# Mutations in a minibinder against Polyphaga lysozyme

Target, lysozyme from Polyphaga: MSCYPIVCFLFFCQVLAQERLQIVNLDAQCFRCLCYAATKCNLTLGCDGGYCGPYKISKIYWKDAGEVILPDDERERAGAYEDCAISYQCAQRVVLNYIAKYGRDCNDDGVTNCDDFTMINFNGGYQCKATLSRNEAGQSWLERYRLCNPETLL

Starting binder: QEKEYDLKNPKDFEEFKKWVREFAKKKGLEVTEFKKDGDRVVVYLRYPDDPDGELALMIFPNSKVKVKQ

The two are predicted to dock like this:
């Protein structure tokens, strides 16, 4: 006759409810939306008007982020900033360093997340709280950010 | 069910780092650095299964940290 493997009360496996945690502040989805807000993640822009690449990185932004360079490049080389900023992965390291330095609650909602990081990237780290809707450039940036709509886990 | 760490306390900080590594593992992330900066701690992470090595951060803005379970 059949056996009853009573042991199949899996629960028994005390599958403890996974802890729900809301602390990844900058993740892959946020990175995607930061470049989408800036340029629609356009990898073909090069440098124009003092900004370079898909994240629209200025030389001052790059310097503040610690002068990140491409692998095997030289920081003192004349094109080091430009070449890093137009490279998707190098530009992300610049952005990561900048956000690590300046990341804070810019919109005063009690959390620090991608909503704040997009404000930082438009306004700069020192005055990140300025309203983006004051001019057409900020309104367009905010519109693209909202269309991308990153999941904010905080 | 909140857990609280005082990151100025060395024992709490070691327990906090352990908690962060376990959280990261459950989310498919790998911690690459813990950086103290004044009262705040910035945790650098990567997605090890992604061939592009995408990056992530966790920012803990002050030394008293509460986490939920």
């Amino acid at each position: 006759m059949s056996c009853y493997p009573i042991v199949c009360f899996l629960f028994f496996c005390q599958v403890l409810a996974q802890e729900r945690l809301q602390i990844v502040n900058l993740d892959a989805q946020c990175f995607r939306c930061l470049c989408y807000a800036a340029t629609k993640c356009n990898l073909t822009l090069g440098c124009d008007g003092g900004y370079c690449g898909p994240y629209k990185i200025s030389k001052i932004y790059w310097k503040d982020a610690g002068e990140v360079i491409l692998p095997d490049d030289e920081r003192e080389r004349a094109g080091a900033y430009e070449d890093c900023a137009i490279s998707y992965q190098c530009a992300q390291r610049v952005v990561l360093n900048y956000i690590a330095k300046y990341g804070r609650d810019c919109n005063d909602d009690g959390v620090t997340n991608c909503d704040d990081f997009t404000m930082i990237n438009f306004n700069g780290g020192y005055q990140c709280k300025a309203t983006l809707s004051r001019n057409e450039a900020g309104q367009s940036w905010l519109e693209r950010y909202r269309l991308c709509n990153p999941e904010t886990l905080l | 069910q909140e857990k609280e760490y005082d990151l100025k306390n060395p024992k709490d900080f070691e327990e906090f780092k352990k908690w962060v590594r376990e959280f990261a593992k459950k989310k498919g992330l790998e911690v690459t650095e813990f950086k103290k900066d004044g009262d705040r701690v910035v945790v650098y992470l990567r997605y090890p299964d992604d061939p592009d090595g995408e990056l992530a951060l966790m920012i803990f803005p002050n030394s008293k940290v509460k986490v939920k379970q």

All structures and binding effects described here are computed from modelled interfaces, not measured.

## Round 1: I59K

Binder I59, on strand 4, packs against target G103 and F117 and makes a backbone hydrogen bond to target N25. Relative to the starting sequence, I59K is predicted to make a far poorer binder. No reliable pose emerges, probably because a charged amine suits this nonpolar patch badly.

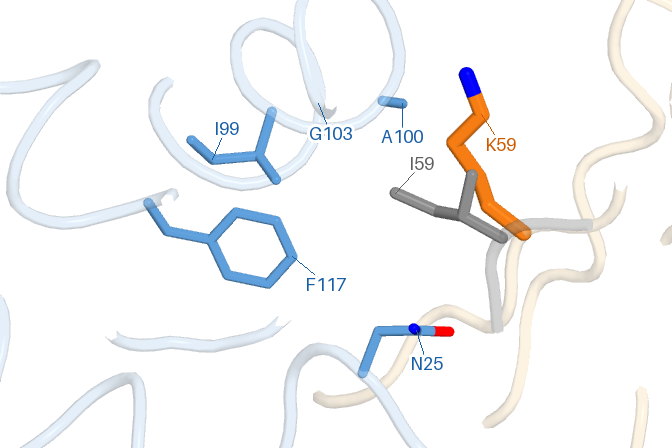
I59K overlaid on the earlier pose near target N25, G103 and F117, with the old side chain gray, the new one orange and target residues blue. Each close-up shows one of several predicted models, with close polar atoms joined by dashes; the discussion ignores those that don't recur across predictions.

## Round 2: D6N/F23Y/N62H

Binder F23, on helix 1, grazes target V24, while D6 and N62 make no lasting contact. The variant is predicted to bind tighter and becomes the parent sequence. Y23 packs against target I23, and binder I59 reaches target T112. N6 and H62 remain outside the interface. Extra packing may help, but no single mutation can be credited.

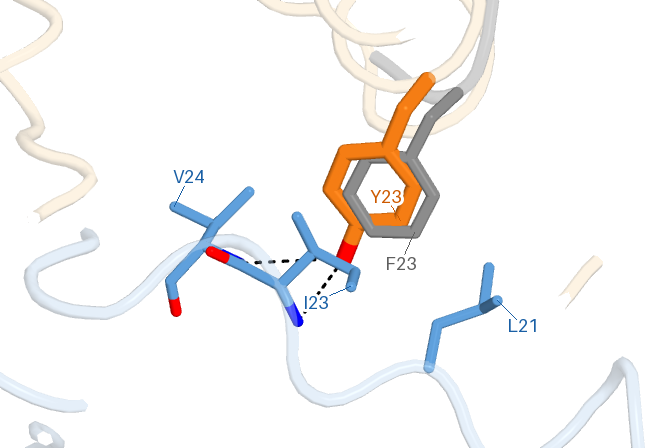
F23Y near target L21, I23 and V24.

## Round 3: Y47I/I59N/K68L

Binder Y47 rests on target A28, I59 contacts target N25, I99, G103, T112 and F117, and K68 has no stable partner. With these mutations, predicted binding is much weaker than for the parent sequence. The pose is unresolved. A polar residue at 59 is a plausible cause, echoing I59K.

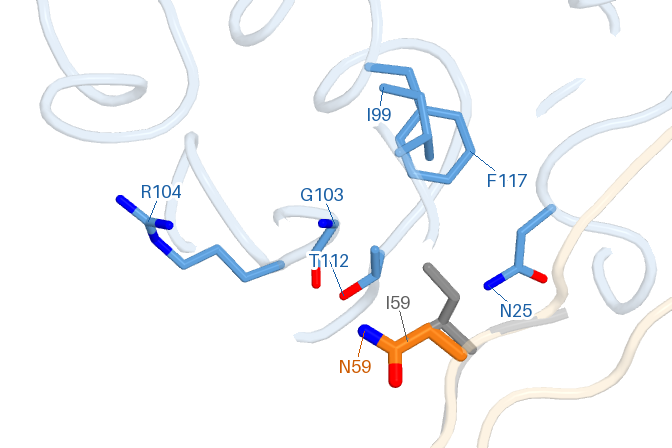
I59N overlaid on the earlier pose near target I99, G103 and F117.

## Round 4: V42L/E54I

Binder V42, on strand 3, packs against target A100, and E54 brushes target A28 and Q92. The pair weakens predicted binding. The binder shifts, leaving L42 only glancing target A100 and I54 glancing F31 and Q92. Binder R40 loses its hydrogen bond to target K101. Leucine may be too large here.

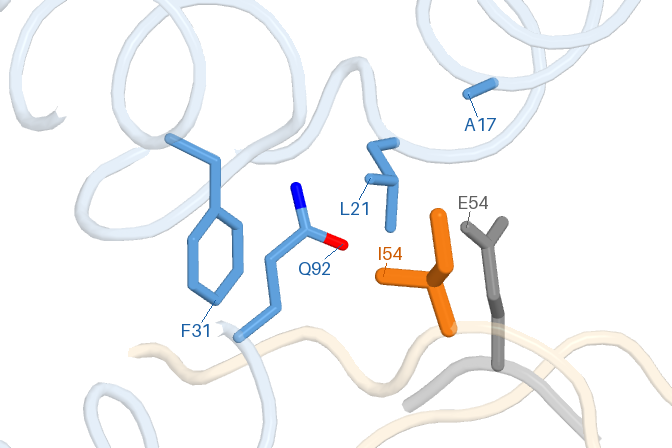
E54I near target F31 and Q92, with the old binder overlaid on the new pose.

## Round 5: L57V/M58E/Q69R

Binder L57 pairs its backbone with target N25 and L26 and packs among L26, L96, I99 and A100. Binder M58 lies against target V24, and Q69 is free. Relative to the parent sequence, this is a far poorer binder in the model. No dependable pose forms. Valine may underfill the hydrophobic site, and glutamate would put charge against target V24.

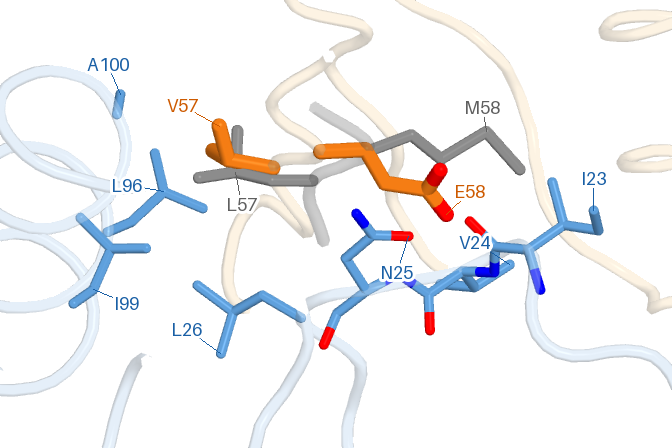
L57V/M58E overlaid on the earlier pose near target V24, L26, L96 and I99.

## Round 6: E54Q/L57R

Binder E54 lightly touches target A28 and Q92, while L57 fills the site around target L26 and L96. The variant is predicted to bind much more weakly. It has no credible pose, plausibly because arginine's charge meets hydrocarbon side chains, although E54Q is not tested separately.

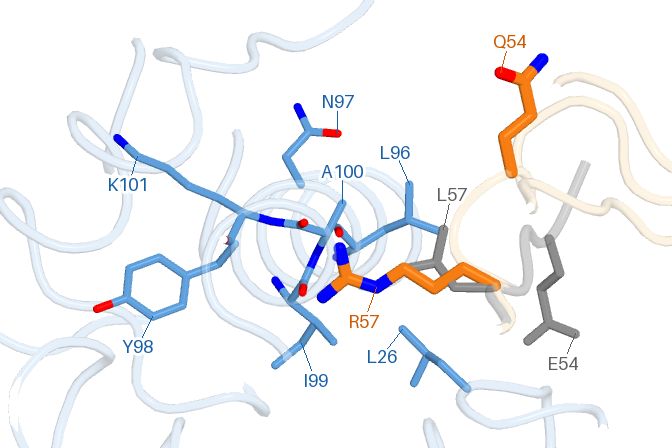
E54Q/L57R overlaid on the earlier pose near target L26, L96, I99 and A100.

## Round 7: D52Q/L55P

In the loop before strand 4, binder D52 skims target Q89 and L55 packs against target L96. With D52Q/L55P, predicted binding is much stronger, and this becomes the parent sequence. Q52 hydrogen-bonds to target Q89, and P55 packs against target F31, Q92 and L96. Binder I59 trades packing on target T112 for N25. Glutamine's reach and proline's rigidity may both contribute.

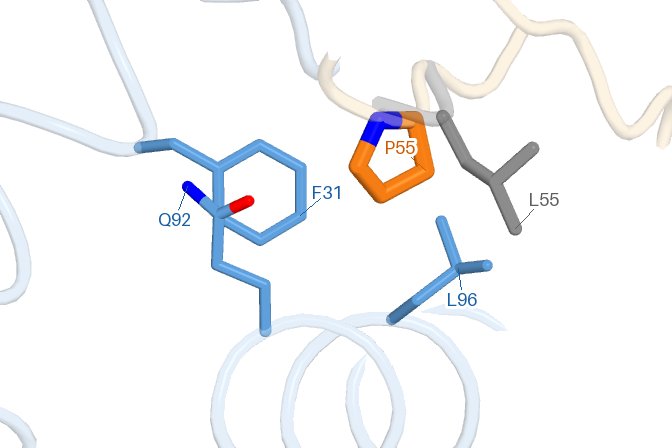
L55P near target F31, Q92 and L96.

## Round 8: P61N

Binder P61, just after strand 4, has no persistent target contact. P61N strengthens predicted binding and is carried forward. N61 hydrogen-bonds to the target G103 backbone, a likely benefit since asparagine offers donors that proline lacks. Binder E54 gains packing on target F31 and binder K68 a salt bridge to target E19, while P55 leaves target Q92.

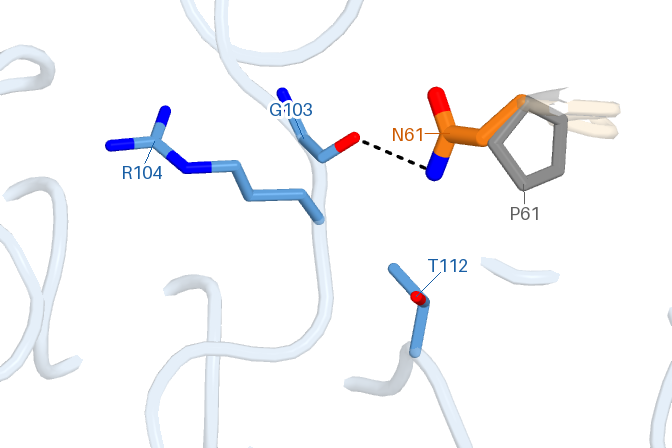
P61N near target G103, R104 and T112, with the old binder overlaid on the new pose.

## Round 9: F16Y/P51E

Binder F16 sits outside the interface, and P51 grazes target Q89. Relative to the parent sequence, F16Y/P51E is predicted to be a much poorer binder. The pose differs, and neither new residue holds a contact. The contacts do not explain so large a loss.

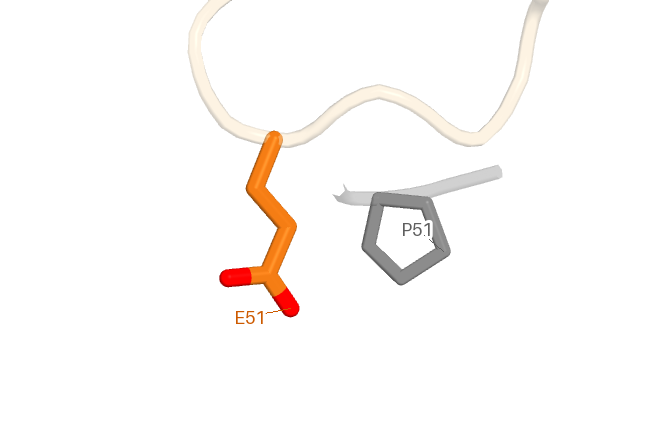
P51E, with the old binder overlaid on the new pose and no target residue close enough to draw.

## Round 10: Y23K

Binder Y23 packs against target I23. The Y23K variant and the parent sequence are predicted to bind about equally, and Y23 stays. K23 makes no lasting contact, and the binder's K27 and K68 lose target V24 and E19. Binder W19 and F60 gain packing on target L21, which may compensate.

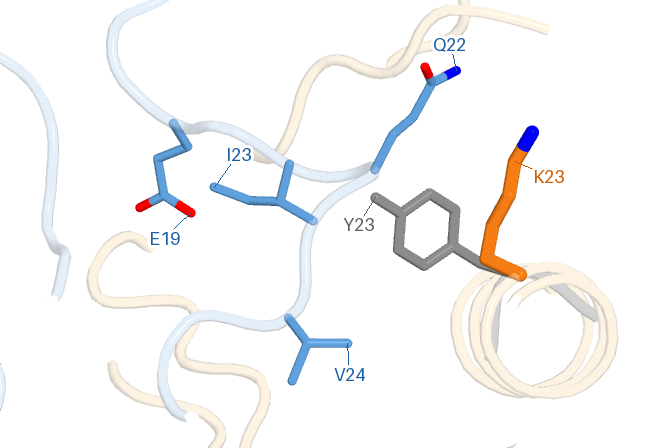
Y23K near target Q22, I23 and V24.

## Round 11: A56K

Binder A56 lies in light contact with target V24, L26, D27 and L96. With A56K, modelled binding is far weaker than for the parent sequence. K56 packs against target D27, but the binder shifts. Despite new contacts with target T112 and L21, binder K27 and L29 lose target V24, and Y47 loses target A28. The site probably lacks room for a long side chain.

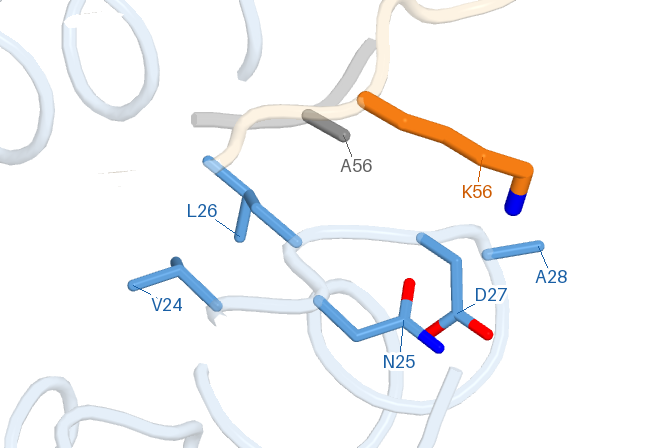
A56K near target V24, L26 and D27.

## Round 12: Y23F/P55L/N61P

Binder Y23 contacts target I23, P55 contacts target F31 and L96, and N61 bonds to target G103. Restoring their starting residues greatly weakens predicted binding. In a shifted pose, F23 only brushes target I23, L55 keeps only L96, and the G103 bond from position 61 disappears. Since Y23K is tolerated, positions 55 and 61 probably matter more.

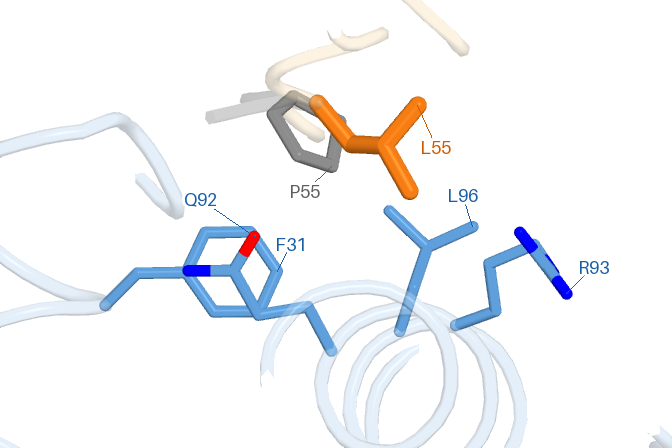
P55L near target F31, Q92 and L96.

## Round 13: F16Y/V42L

Binder F16 is away from the target, whereas V42 packs against target A100. Relative to the parent sequence, the pair gives a far poorer predicted binder. The pose moves, neither new residue makes steady contact, and binder L57 loses target L96. Both mutations appeared in earlier weakened variants, so either could be responsible.

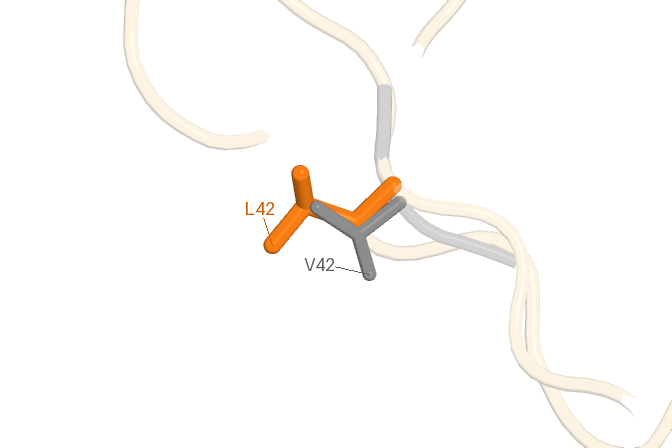
V42L, with the old binder overlaid on the new pose and no target residue close enough to draw.

## Round 14: K27I/F60I/K66N

Binder K27 packs against target V24, while F60 and K66 skim target Q22. The variant is expected to bind far more weakly. I27 and I60 lose contact, and N66 just reaches target E19 and R20. Binder E54 and K68 lose target F31 and E19, despite added packing on target Q92 and I99. Shorter side chains may loosen this edge of the interface.

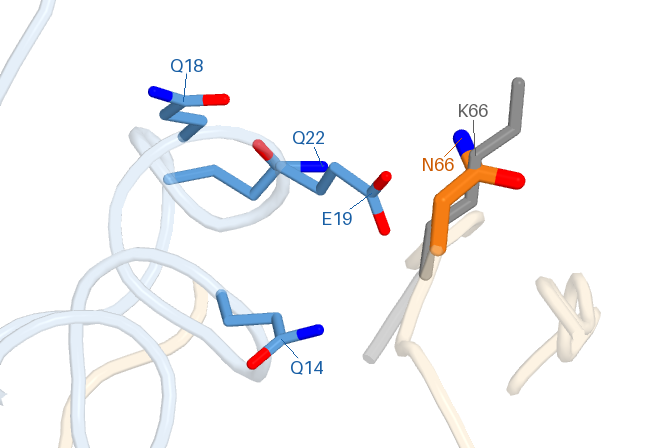
K66N near target Q18, E19 and Q22.

## Round 15: Y47H

Binder Y47 packs against target A28 and hydrogen-bonds to its backbone. With Y47H, predicted binding is about the same, and the parent sequence is retained. H47 has no stable contact, and binder K27 and K68 again lose their partners. A new hydrogen bond from binder E54 to target Q92 may offset these losses.

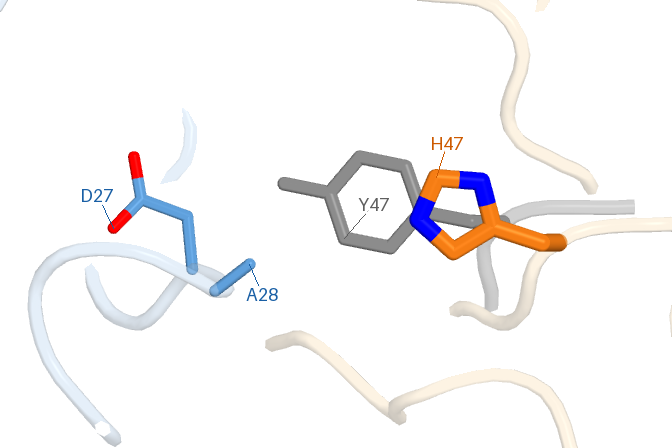
Y47H near target D27 and A28.

## Round 16: A56R/I59T

Binder A56 sits close to target V24, L26, D27 and L96, and I59 contacts target N25 and F117. Together, the mutations sharply weaken predicted binding. No reliable pose is found. Arginine probably crowds position 56, as lysine appears to, and threonine offers less nonpolar surface at 59.

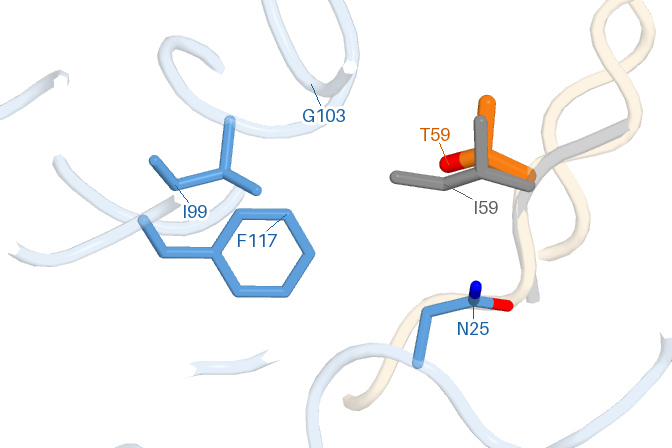
I59T overlaid on the earlier pose near target N25, I99 and F117.

## Round 17: R40Q/V42Y/V65L

Binder R40 hydrogen-bonds to the backbone of target A100, K101 and G103. Binder V42 packs against target A100, and V65 grazes target Q22. Relative to the parent sequence, this is predicted to be a much poorer binder. The model settles on no pose. Glutamine may fall short of the backbone, and tyrosine may crowd target A100.

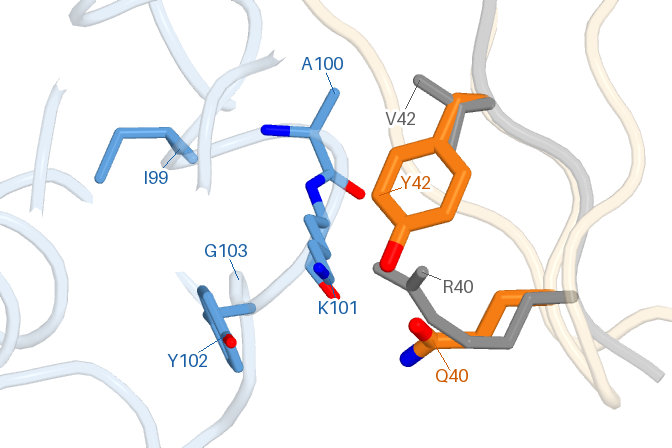
R40Q/V42Y overlaid on the earlier pose near target A100, K101 and G103.

## Round 18: R40L

Binder R40 engages the target backbone at A100, K101 and G103, where a helix ends. The R40L variant is predicted to bind far more weakly than the parent sequence. No convincing pose remains. Carbonyls exposed at a helix end suit arginine's positive charge and hydrogen-bond donors, and leucine's side chain supplies neither.

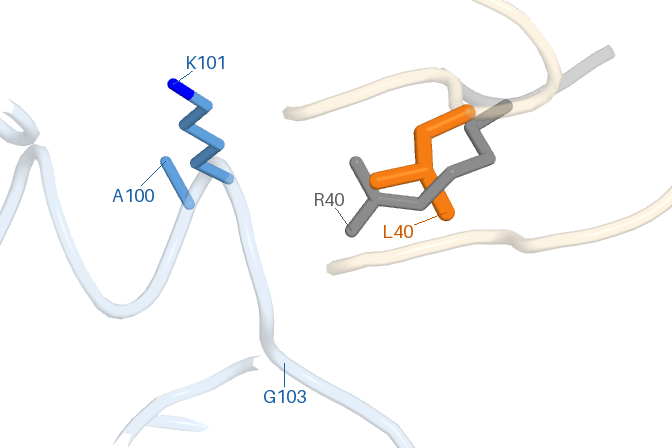
R40L overlaid on the earlier pose near target A100, K101 and G103.

## Final design

The best design, from round 8, carries D6N/F23Y/D52Q/L55P/P61N/N62H. It has a confidently modelled interface and is predicted to bind far better than the starting sequence.

Final binder: QEKEYNLKNPKDFEEFKKWVREYAKKKGLEVTEFKKDGDRVVVYLRYPDDPQGEPALMIFNHSKVKVKQ

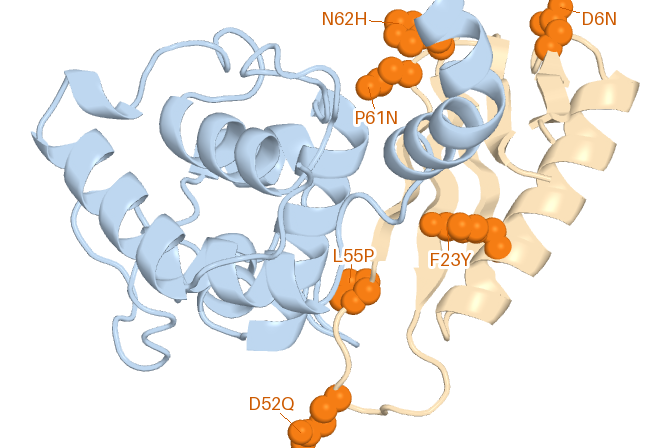
The final complex, with the target pale blue, the binder pale orange and side chains that differ from the start as orange spheres.

## What the predictions favor

The predictions favor a binder strand that pairs with the backbone of target N25 and L26 and presents hydrophobic side chains. Binder L57 fills the site formed by target L26, L96, I99 and A100, M58 covers target V24, and I59 lies against target F117. Small residues appear to suit binder positions 56 and 42, although V42 is never changed alone.

Around this core, the target backbone near G103 favors hydrogen-bond donors, supplied by binder R40 and N61. Binder P55, against target F31 and L96, is favored in combination with Q52. Binder positions 23 and 47 are more forgiving, accepting lysine and histidine respectively.

The changes to avoid are charged or polar residues at binder positions 57 and 59, long side chains at 56, and loss of the arginine at 40.